# A minibinder against a Lewinellaceae single-stranded DNA-binding protein

The target was a single-stranded DNA-binding protein from Lewinellaceae, possibly just one domain of it: MLPFTNQLQLIGRAGHDPELLTLSDGTHRSTLRLYQNGRSGTQQEDPQIHHLVAWSGVARQLQVRVSRGDRLLIQGKLLYRRFECKGVTQVRTEIHVDHFAVLDRRMHAEMSAVAETDRPSYGHRE

The starting binder had 63 residues: QEEEEFENEEDFEKLYRELRERIPSPEARRDLENFFEWMREKYKMSARTLVQLLRAIFEALAQ

Predicted structure:
């Protein structure tokens, strides 16, 4: 049985386009803030913001497949990163992404409008 | 017993079919299909757990 003792699922919206960094050794790292609104509409509560971190192939897939506003289903693990800030130990919670799915692409209607119109009969499709 | 497992698998199939109908994009359907396949293969998720995940997805899409 694979890593059953540390796994989670989250559903939320991408707060921005994924930020991709290629390290000096060629490793890809991507970061993305995932937003969850606690209660829709009745009270203005602070959104829950999860810091997603992805590596290598998953990082590249986030870059290719995900844009700001997309609704995502995330499978990952919870990690706590320790660091020193002005002599005080800080703990940052990170969600390391193992797999994801894009459920909804509402923020990309503008791009689809260009592609879906009758104008580009020039579209070679593919 | 084994009857409970069969009921959960049947529930999964019904809910998954309903979810797929609500997701018009073939690309999004493929993503979702791969996601559940991943969950079964990598985490050995039971049908009961996957049914609960399906319900959560439905609730998220309704918002």
């Amino acid at each position: 049985m694979l890593p059953f003792t540390n796994q989670l699922q989250l559903i939320g919206r991408a707060g921005h386009d994924p930020e991709l960094l290629t390290l000096s050794d060629g490793t890809h790292r991507s970061t993305l803030r995932l937003y969850q609104n606690g209660r829709s509409g009745t009270q203005q509560e602070d959104p829950q913001i999860h810091h997603l971190v992805a590596w290598s192939g998953v990082a590249r897939q986030l870059q290719v497949r995900v844009s700001r506003g997309d609704r995502l289903l995330i499978q990952g693990k919870l990690l706590y990163r320790r660091f020193e800030c002005k002599g005080v130990t800080q703990v940052r919670t990170e969600i390391h992404v193992d797999h994801f799915a894009v459920l909804d692409r509402r923020m990309h209607a503008e791009m689809s409008a260009v592609a879906e119109t009758d104008r580009p009969s020039y579209g070679h499709r593919e | 017993q084994e009857e409970e497992e069969f009921e959960n698998e049947e529930d999964f199939e019904k809910l998954y079919r309903e979810l797929r109908e609500r997701i018009p994009s073939p690309e999004a359907r493929r993503d979702l299909e791969n996601f559940f396949e991943w969950m079964r293969e990598k985490y050995k998720m039971s049908a009961r757990t996957l049914v609960q995940l399906l319900r959560a997805i439905f609730e998220a899409l309704a918002q």

The site lay mostly on the target's strands, where hydrophobic I11, L73, A101 and L103 sat among polar Q9, Q75 and H99, with R65, R71 and R105 supplying positive charge. The binder met it with helices 2 and 3. All structures and binding effects here were computed predictions, not measurements. Each round mutated the best binder so far, called the baseline.

## Helices 2 and 3 against the strands

Round 1 changed D to H at position 31 and I to F at position 57. Binder D31 had formed a salt bridge with target R65 and a hydrogen bond to the V102 backbone, while binder I57 rested on target I11, L73 and L103. Against the baseline, the pair was predicted to leave a far poorer binder. No reliable pose emerged; losing the charge pair or crowding the hydrophobic patch could have been responsible.

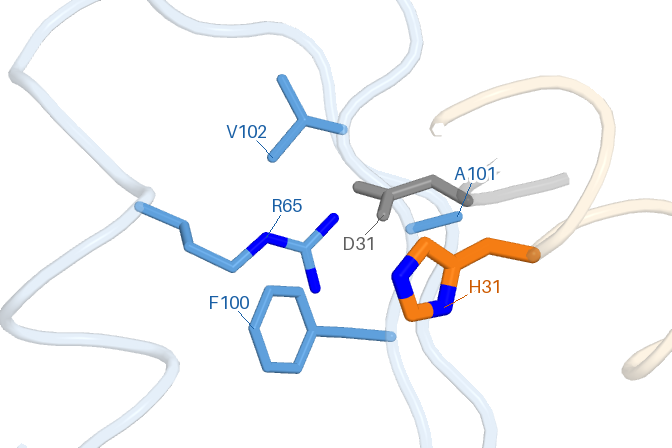
Binder D31H beside target R65, A101 and V102, with the old side chain gray, the new one orange and target residues blue. In every panel, a dashed line is a polar contact in that particular model; the text follows the consensus of the predictions, so the two can differ.

Round 2 made E to V at position 27, F to L at 35, A to L at 56 and Q to F at 63. Binder E27 had paired with target R105, and binder F35 spanned target L73 to Q75 and H99 to A101. The other two only grazed the target. Once these were introduced, the predicted interaction weakened, and its geometry became uncertain. Leucine perhaps covered too little of the ring's broad footprint.

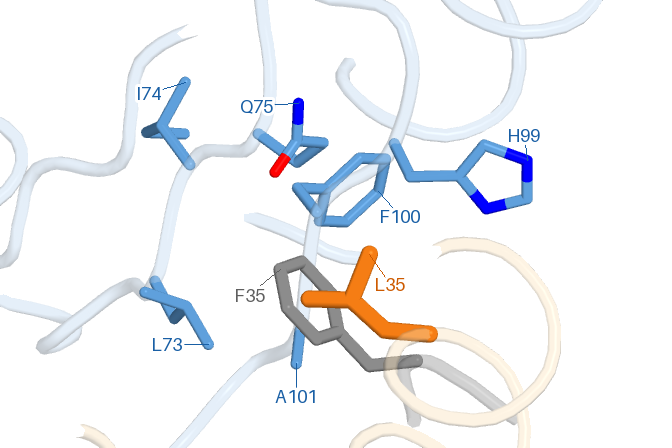
Binder F35L among target L73, Q75, H99 and F100.

Round 3 tried M to D at position 39, I to Q at 57 and A to M at 60. Binder M39 had lain against target Q9 and Q75. Binder A60, like I57, touched target I11, and its backbone hydrogen-bonded to target R71. The set was predicted to be highly detrimental to binding. With no dependable pose, burial of polar groups and crowding at 60 remained only plausible explanations.

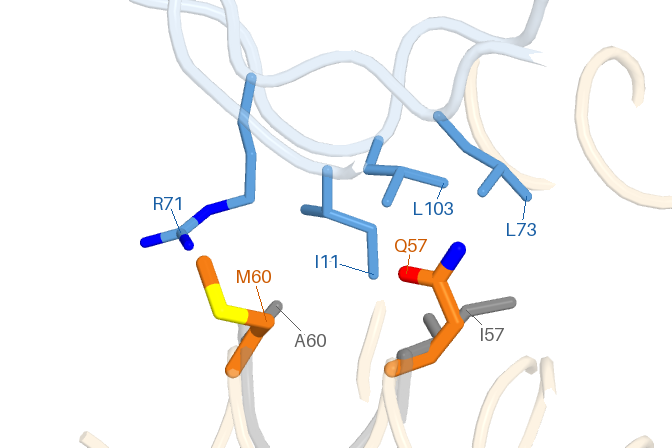
Binder I57Q and A60M near target I11, R71, L73 and L103.

Round 4 combined E to Q at position 27, L to W at 32, M to H at 39 and K to R at 42. Besides the contacts of E27 and M39, binder L32 had brushed target L73, A101 and L103, and binder K42 touched target L2. The mutations were predicted to leave a much poorer binder, which could not be placed confidently. Tryptophan may have been too bulky at 32.

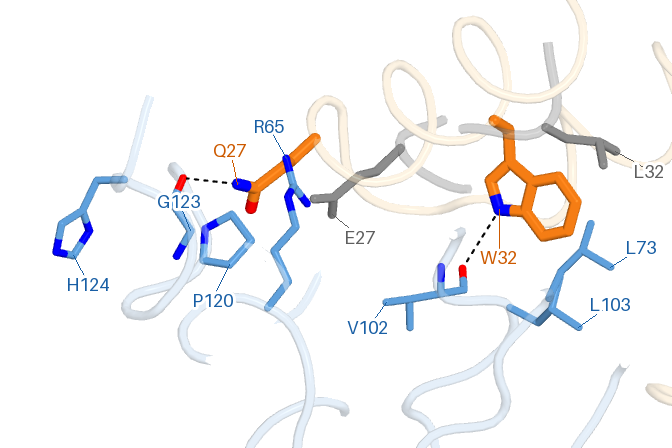
Binder L32W and E27Q with target R65, L73, V102 and L103.

Round 5 introduced I to V at position 23, D to Y at 31, K to S at 42 and Y to F at 43. Binder I23 had skimmed target L103, D31 and K42 sat as before, and binder Y43 touched target Q7 and hydrogen-bonded to Q75. The modelled interaction weakened, without a trustworthy pose. Removing the acid opposite target R65 was again a possible cause.

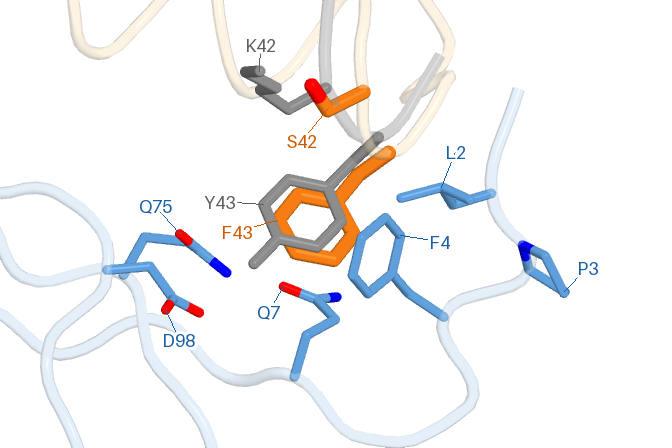
Binder Y43F and K42S near target L2, Q7 and Q75.

## The flanks of the helix 2 contact

The starting binder was still the baseline when round 6 changed A to W at position 28 and W to F at 38. Binder A28 had scarcely reached target V102 and L103, while binder W38 leaned on target D98 and H99. Applied together, these were predicted to be strongly beneficial, and they became the baseline. Binder W28 now covered target V102, D104 and R105, and binder F38 met target Q75 and H99. Filling the space beside 28 probably helped, although neither mutation was tested alone.

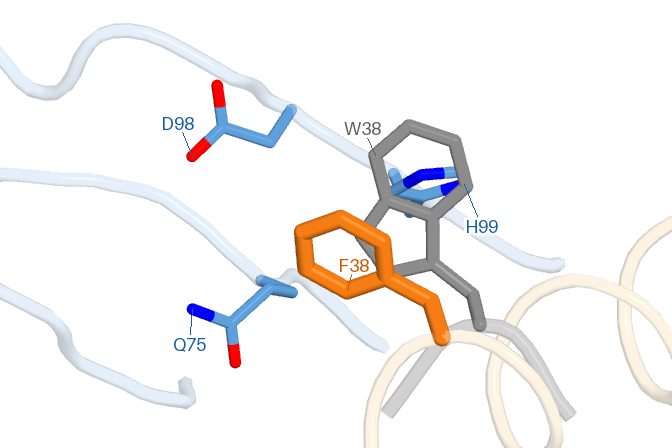
Binder W38F beside target Q75, D98 and H99.

Round 7 made K to R at position 42, Y to Q at 43 and A to R at 56. Binder K42 had grazed target M1 and L2, binder Y43 contacted target P3, Q7 and Q75, and binder A56 brushed target I11. Against the baseline, the trio was predicted to leave a better binder and was carried forward. Binder Q43 kept only target Q7, R42 made no lasting contact, and R56 still barely reached target I11. These contacts did not explain the gain.

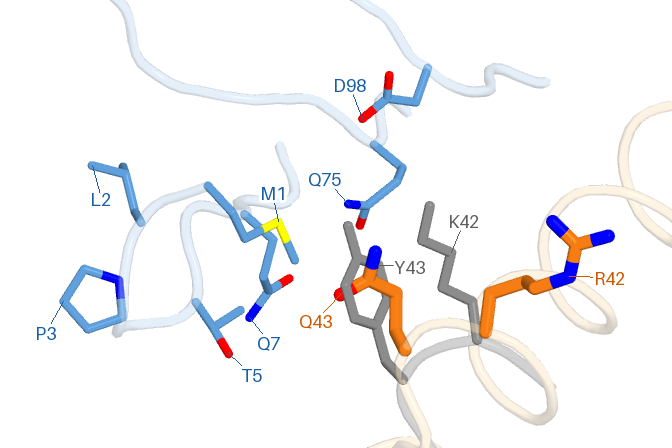
Binder Y43Q and K42R near target L2, P3, Q7 and Q75.

Round 8 tried L to Q at position 32, F to L at 35, F to Y at 38 and L to F at 61. Binder L32 had touched target A101, F35 and F38 shared target Q75 and H99, and binder L61 met target D104. With these introduced, the predicted interaction weakened sharply and no convincing pose remained. A smaller side chain at 35 and a polar one at 32 may have loosened the hydrophobic center.

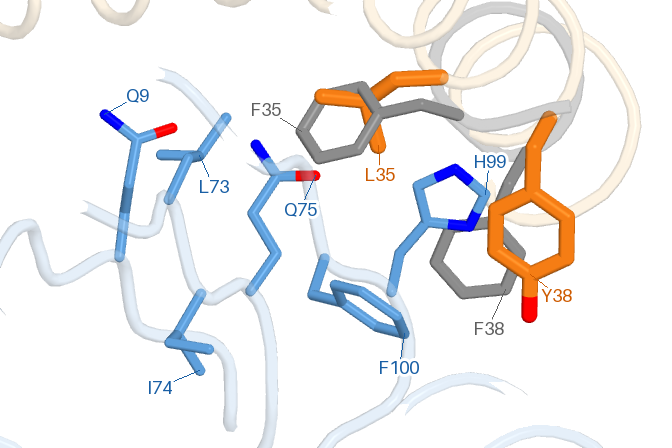
Binder F35L and F38Y against target L73, Q75, H99 and F100.

Round 9 combined E to Q at position 27, W to Y at 28, R to N at 30 and F to M at 38. Binder E27 had rested on target R65, R30 had no stable partner, and W28 and F38 held their round 6 contacts. The set was predicted to be detrimental. The pose shifted, and binder Y28 hydrogen-bonded to target R105 and the R65 backbone but left D104. Binder M38 lost target Q75, and M39 lost target Q9. The new hydrogen bonds apparently did not repay the lost packing.

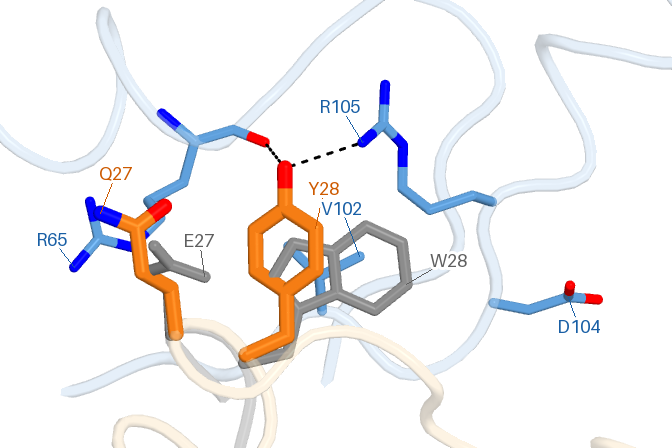
Binder W28Y and E27Q with target R65, V102, D104 and R105.

Round 10 changed E to Y at position 27, next to target R65, and W to G at 28, over target V102, D104 and R105. This was predicted to leave a far poorer binder. Binder Y27 kept target R65, but G28 barely reached V102, and binder I57 lost target L103. Glycine likely both emptied that space and destabilized the helix.

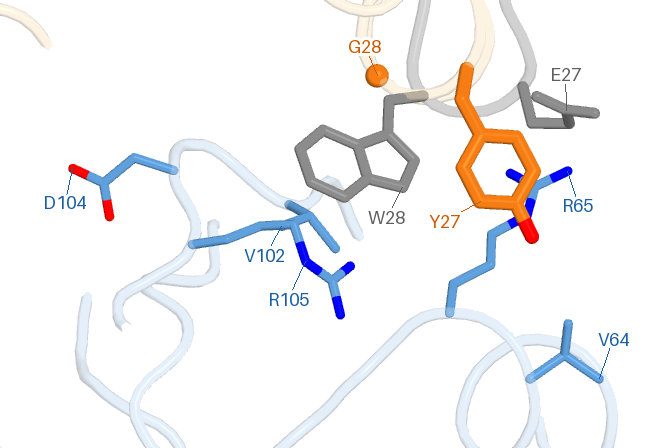
Binder W28G and E27Y near target R65, V102, D104 and R105.

Round 11 introduced I to M at position 23, W to L at 28, R to K at 42 and I to V at 57. Binder I23 had grazed target V102 and L103, W28 covered target V102, D104 and R105, R42 lacked a steady partner, and I57 sat on target I11, L73 and L103. The predicted interaction strengthened, giving a new baseline. Binder L28 and V57 kept their predecessors' partners, and M23 settled onto target L103. Binder D31 and Q43 hydrogen-bonded to the target's V102 backbone and Q75, respectively. Smaller hydrophobic side chains may have let the helices seat better.

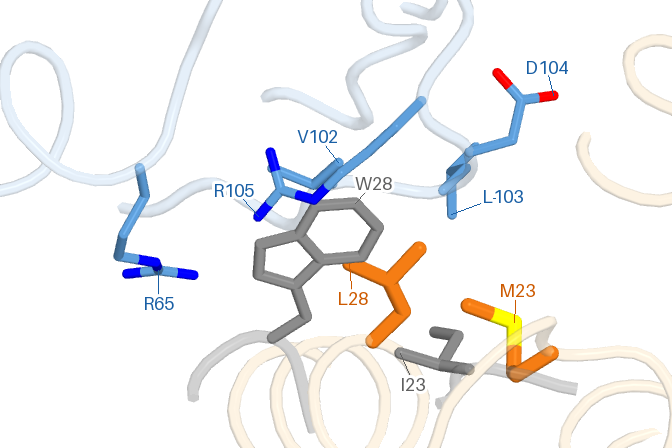
Binder W28L and I23M beside target V102, L103, D104 and R105.

## The central patch and its polar rim

Round 12 made F to L at position 35, M to Y at 39 and A to G at 60. Binder F35 had filled the center, M39 lay on target Q9 and Q75, and A60 on target I11. These were predicted to be severely detrimental, with no credible pose. Every variant carrying L35 had fared worse, suggesting that the ring mattered, though other mutations always accompanied it.

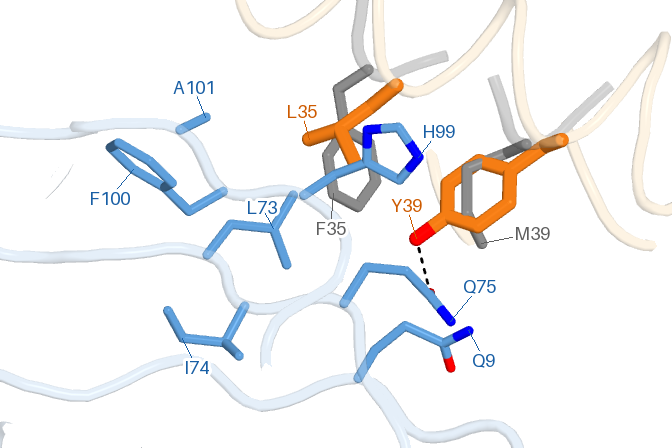
Binder F35L and M39Y with target Q9, L73, Q75 and H99.

Round 13 tried L to F at position 28, D to L at 31 and F to Y at 36. Binder L28 had covered target V102, D104 and R105, D31 paired with target R65, and F36 skimmed target L73. The result was predicted to be a much poorer binder, of uncertain placement. Since tryptophan had fitted at 28, the lost polar contacts at 31 seemed a likelier cause than bulk.

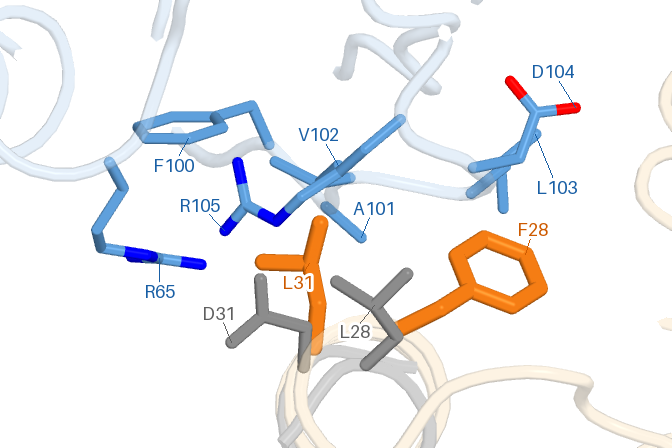
Binder D31L and L28F, laid onto the earlier design's pose, near target R65, V102 and R105.

Round 14 changed M to F at position 45, a loop residue touching target Q7, and R to Q at 55, which had no regular target contact. Once both were introduced, the modelled interaction weakened. Binder F45 added target Q9, while binder L28 lost target R105. The contacts offered no clear cause.

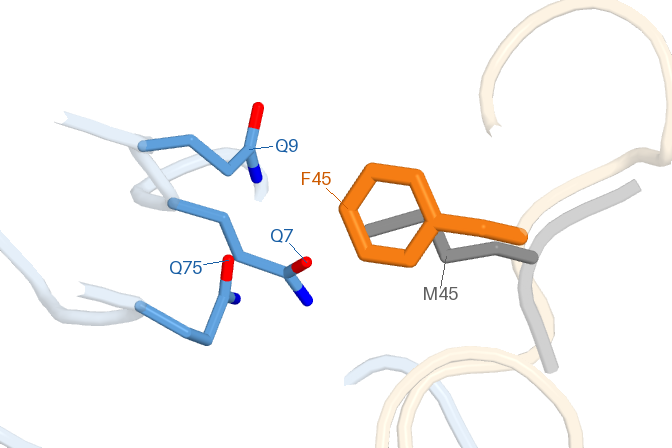
Binder M45F beside target Q7, Q9 and Q75.

Round 15 paired M to F at position 45, beside target Q7, with D to E at 11, a helix 1 position without steady target contact. This was predicted to be roughly neutral, and the baseline stayed. Binder F45 touched target Q7 and Q75, while binder Q43 lost its hydrogen bond. The contrast hinted that the mutation at 55 had been costly in round 14, unless E11 compensated here.

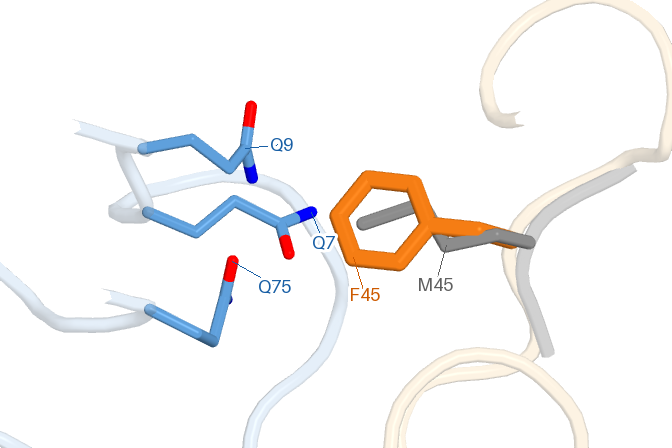
Binder M45F with target Q7, Q9 and Q75.

Round 16 made D to E at position 31, opposite target R65, and F to L at 38, against target D98 and H99. Against the baseline, these were predicted to leave a far poorer binder. Binder E31 kept the salt bridge and backbone hydrogen bond, but L38 held only target H99. Binder M39 lost target Q9, and V57 lost target L73. The longer acid or the missing ring may have disturbed neighboring packing.

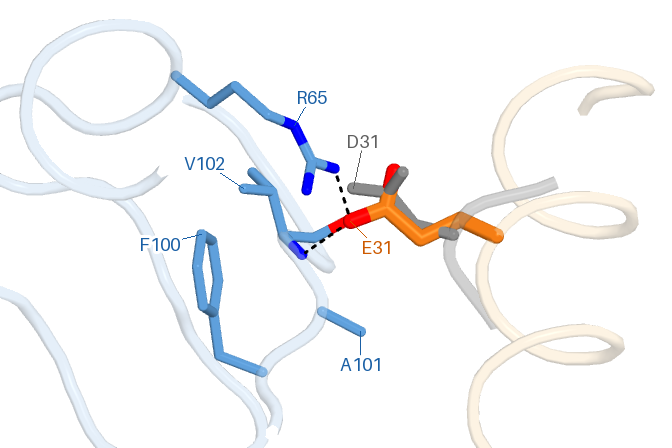
Binder D31E near target R65, A101 and V102.

## The whole interface

The best design came from round 11, with a confidently modelled interface and far better predicted binding than the start. It carried M23, L28, F38, Q43, R56 and V57, with position 42 back at lysine.

Its sequence was: QEEEEFENEEDFEKLYRELRERMPSPELRRDLENFFEFMREKQKMSARTLVQLLRRVFEALAQ

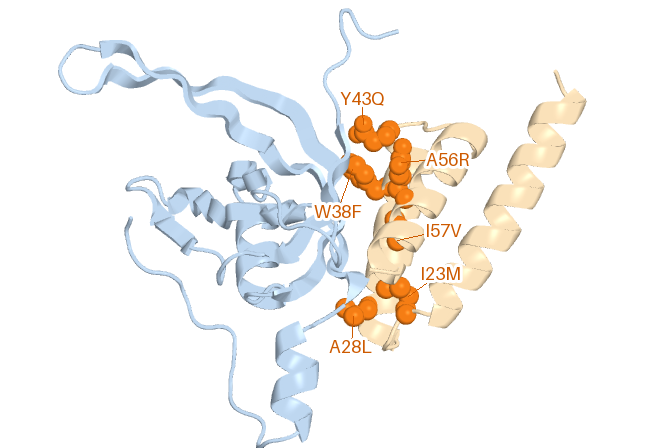
The final complex, with the target pale blue, the binder pale orange and side chains differing from the start as orange spheres.

Although mutations always came in groups, the predictions favored a consistent pattern. Binder F35 covered the target's central strands, with a second phenylalanine at 38 against target H99. A short acid, binder D31, engaged target R65 and the V102 backbone. Position 28 suited a substantial hydrophobic side chain, leucine in the best design, over target V102, D104 and R105. Binder M23, V57 and A60 gave modestly sized nonpolar cover to the patch formed by target I11, L73 and L103, while binder M39 and Q43 met the target's Q9 and Q75 rim.

The predictions disfavored sets that replaced D31 or M39, shrank F35, removed the ring at 38, put glycine at 28 or 60, or placed bulky or polar side chains at 32 or 57.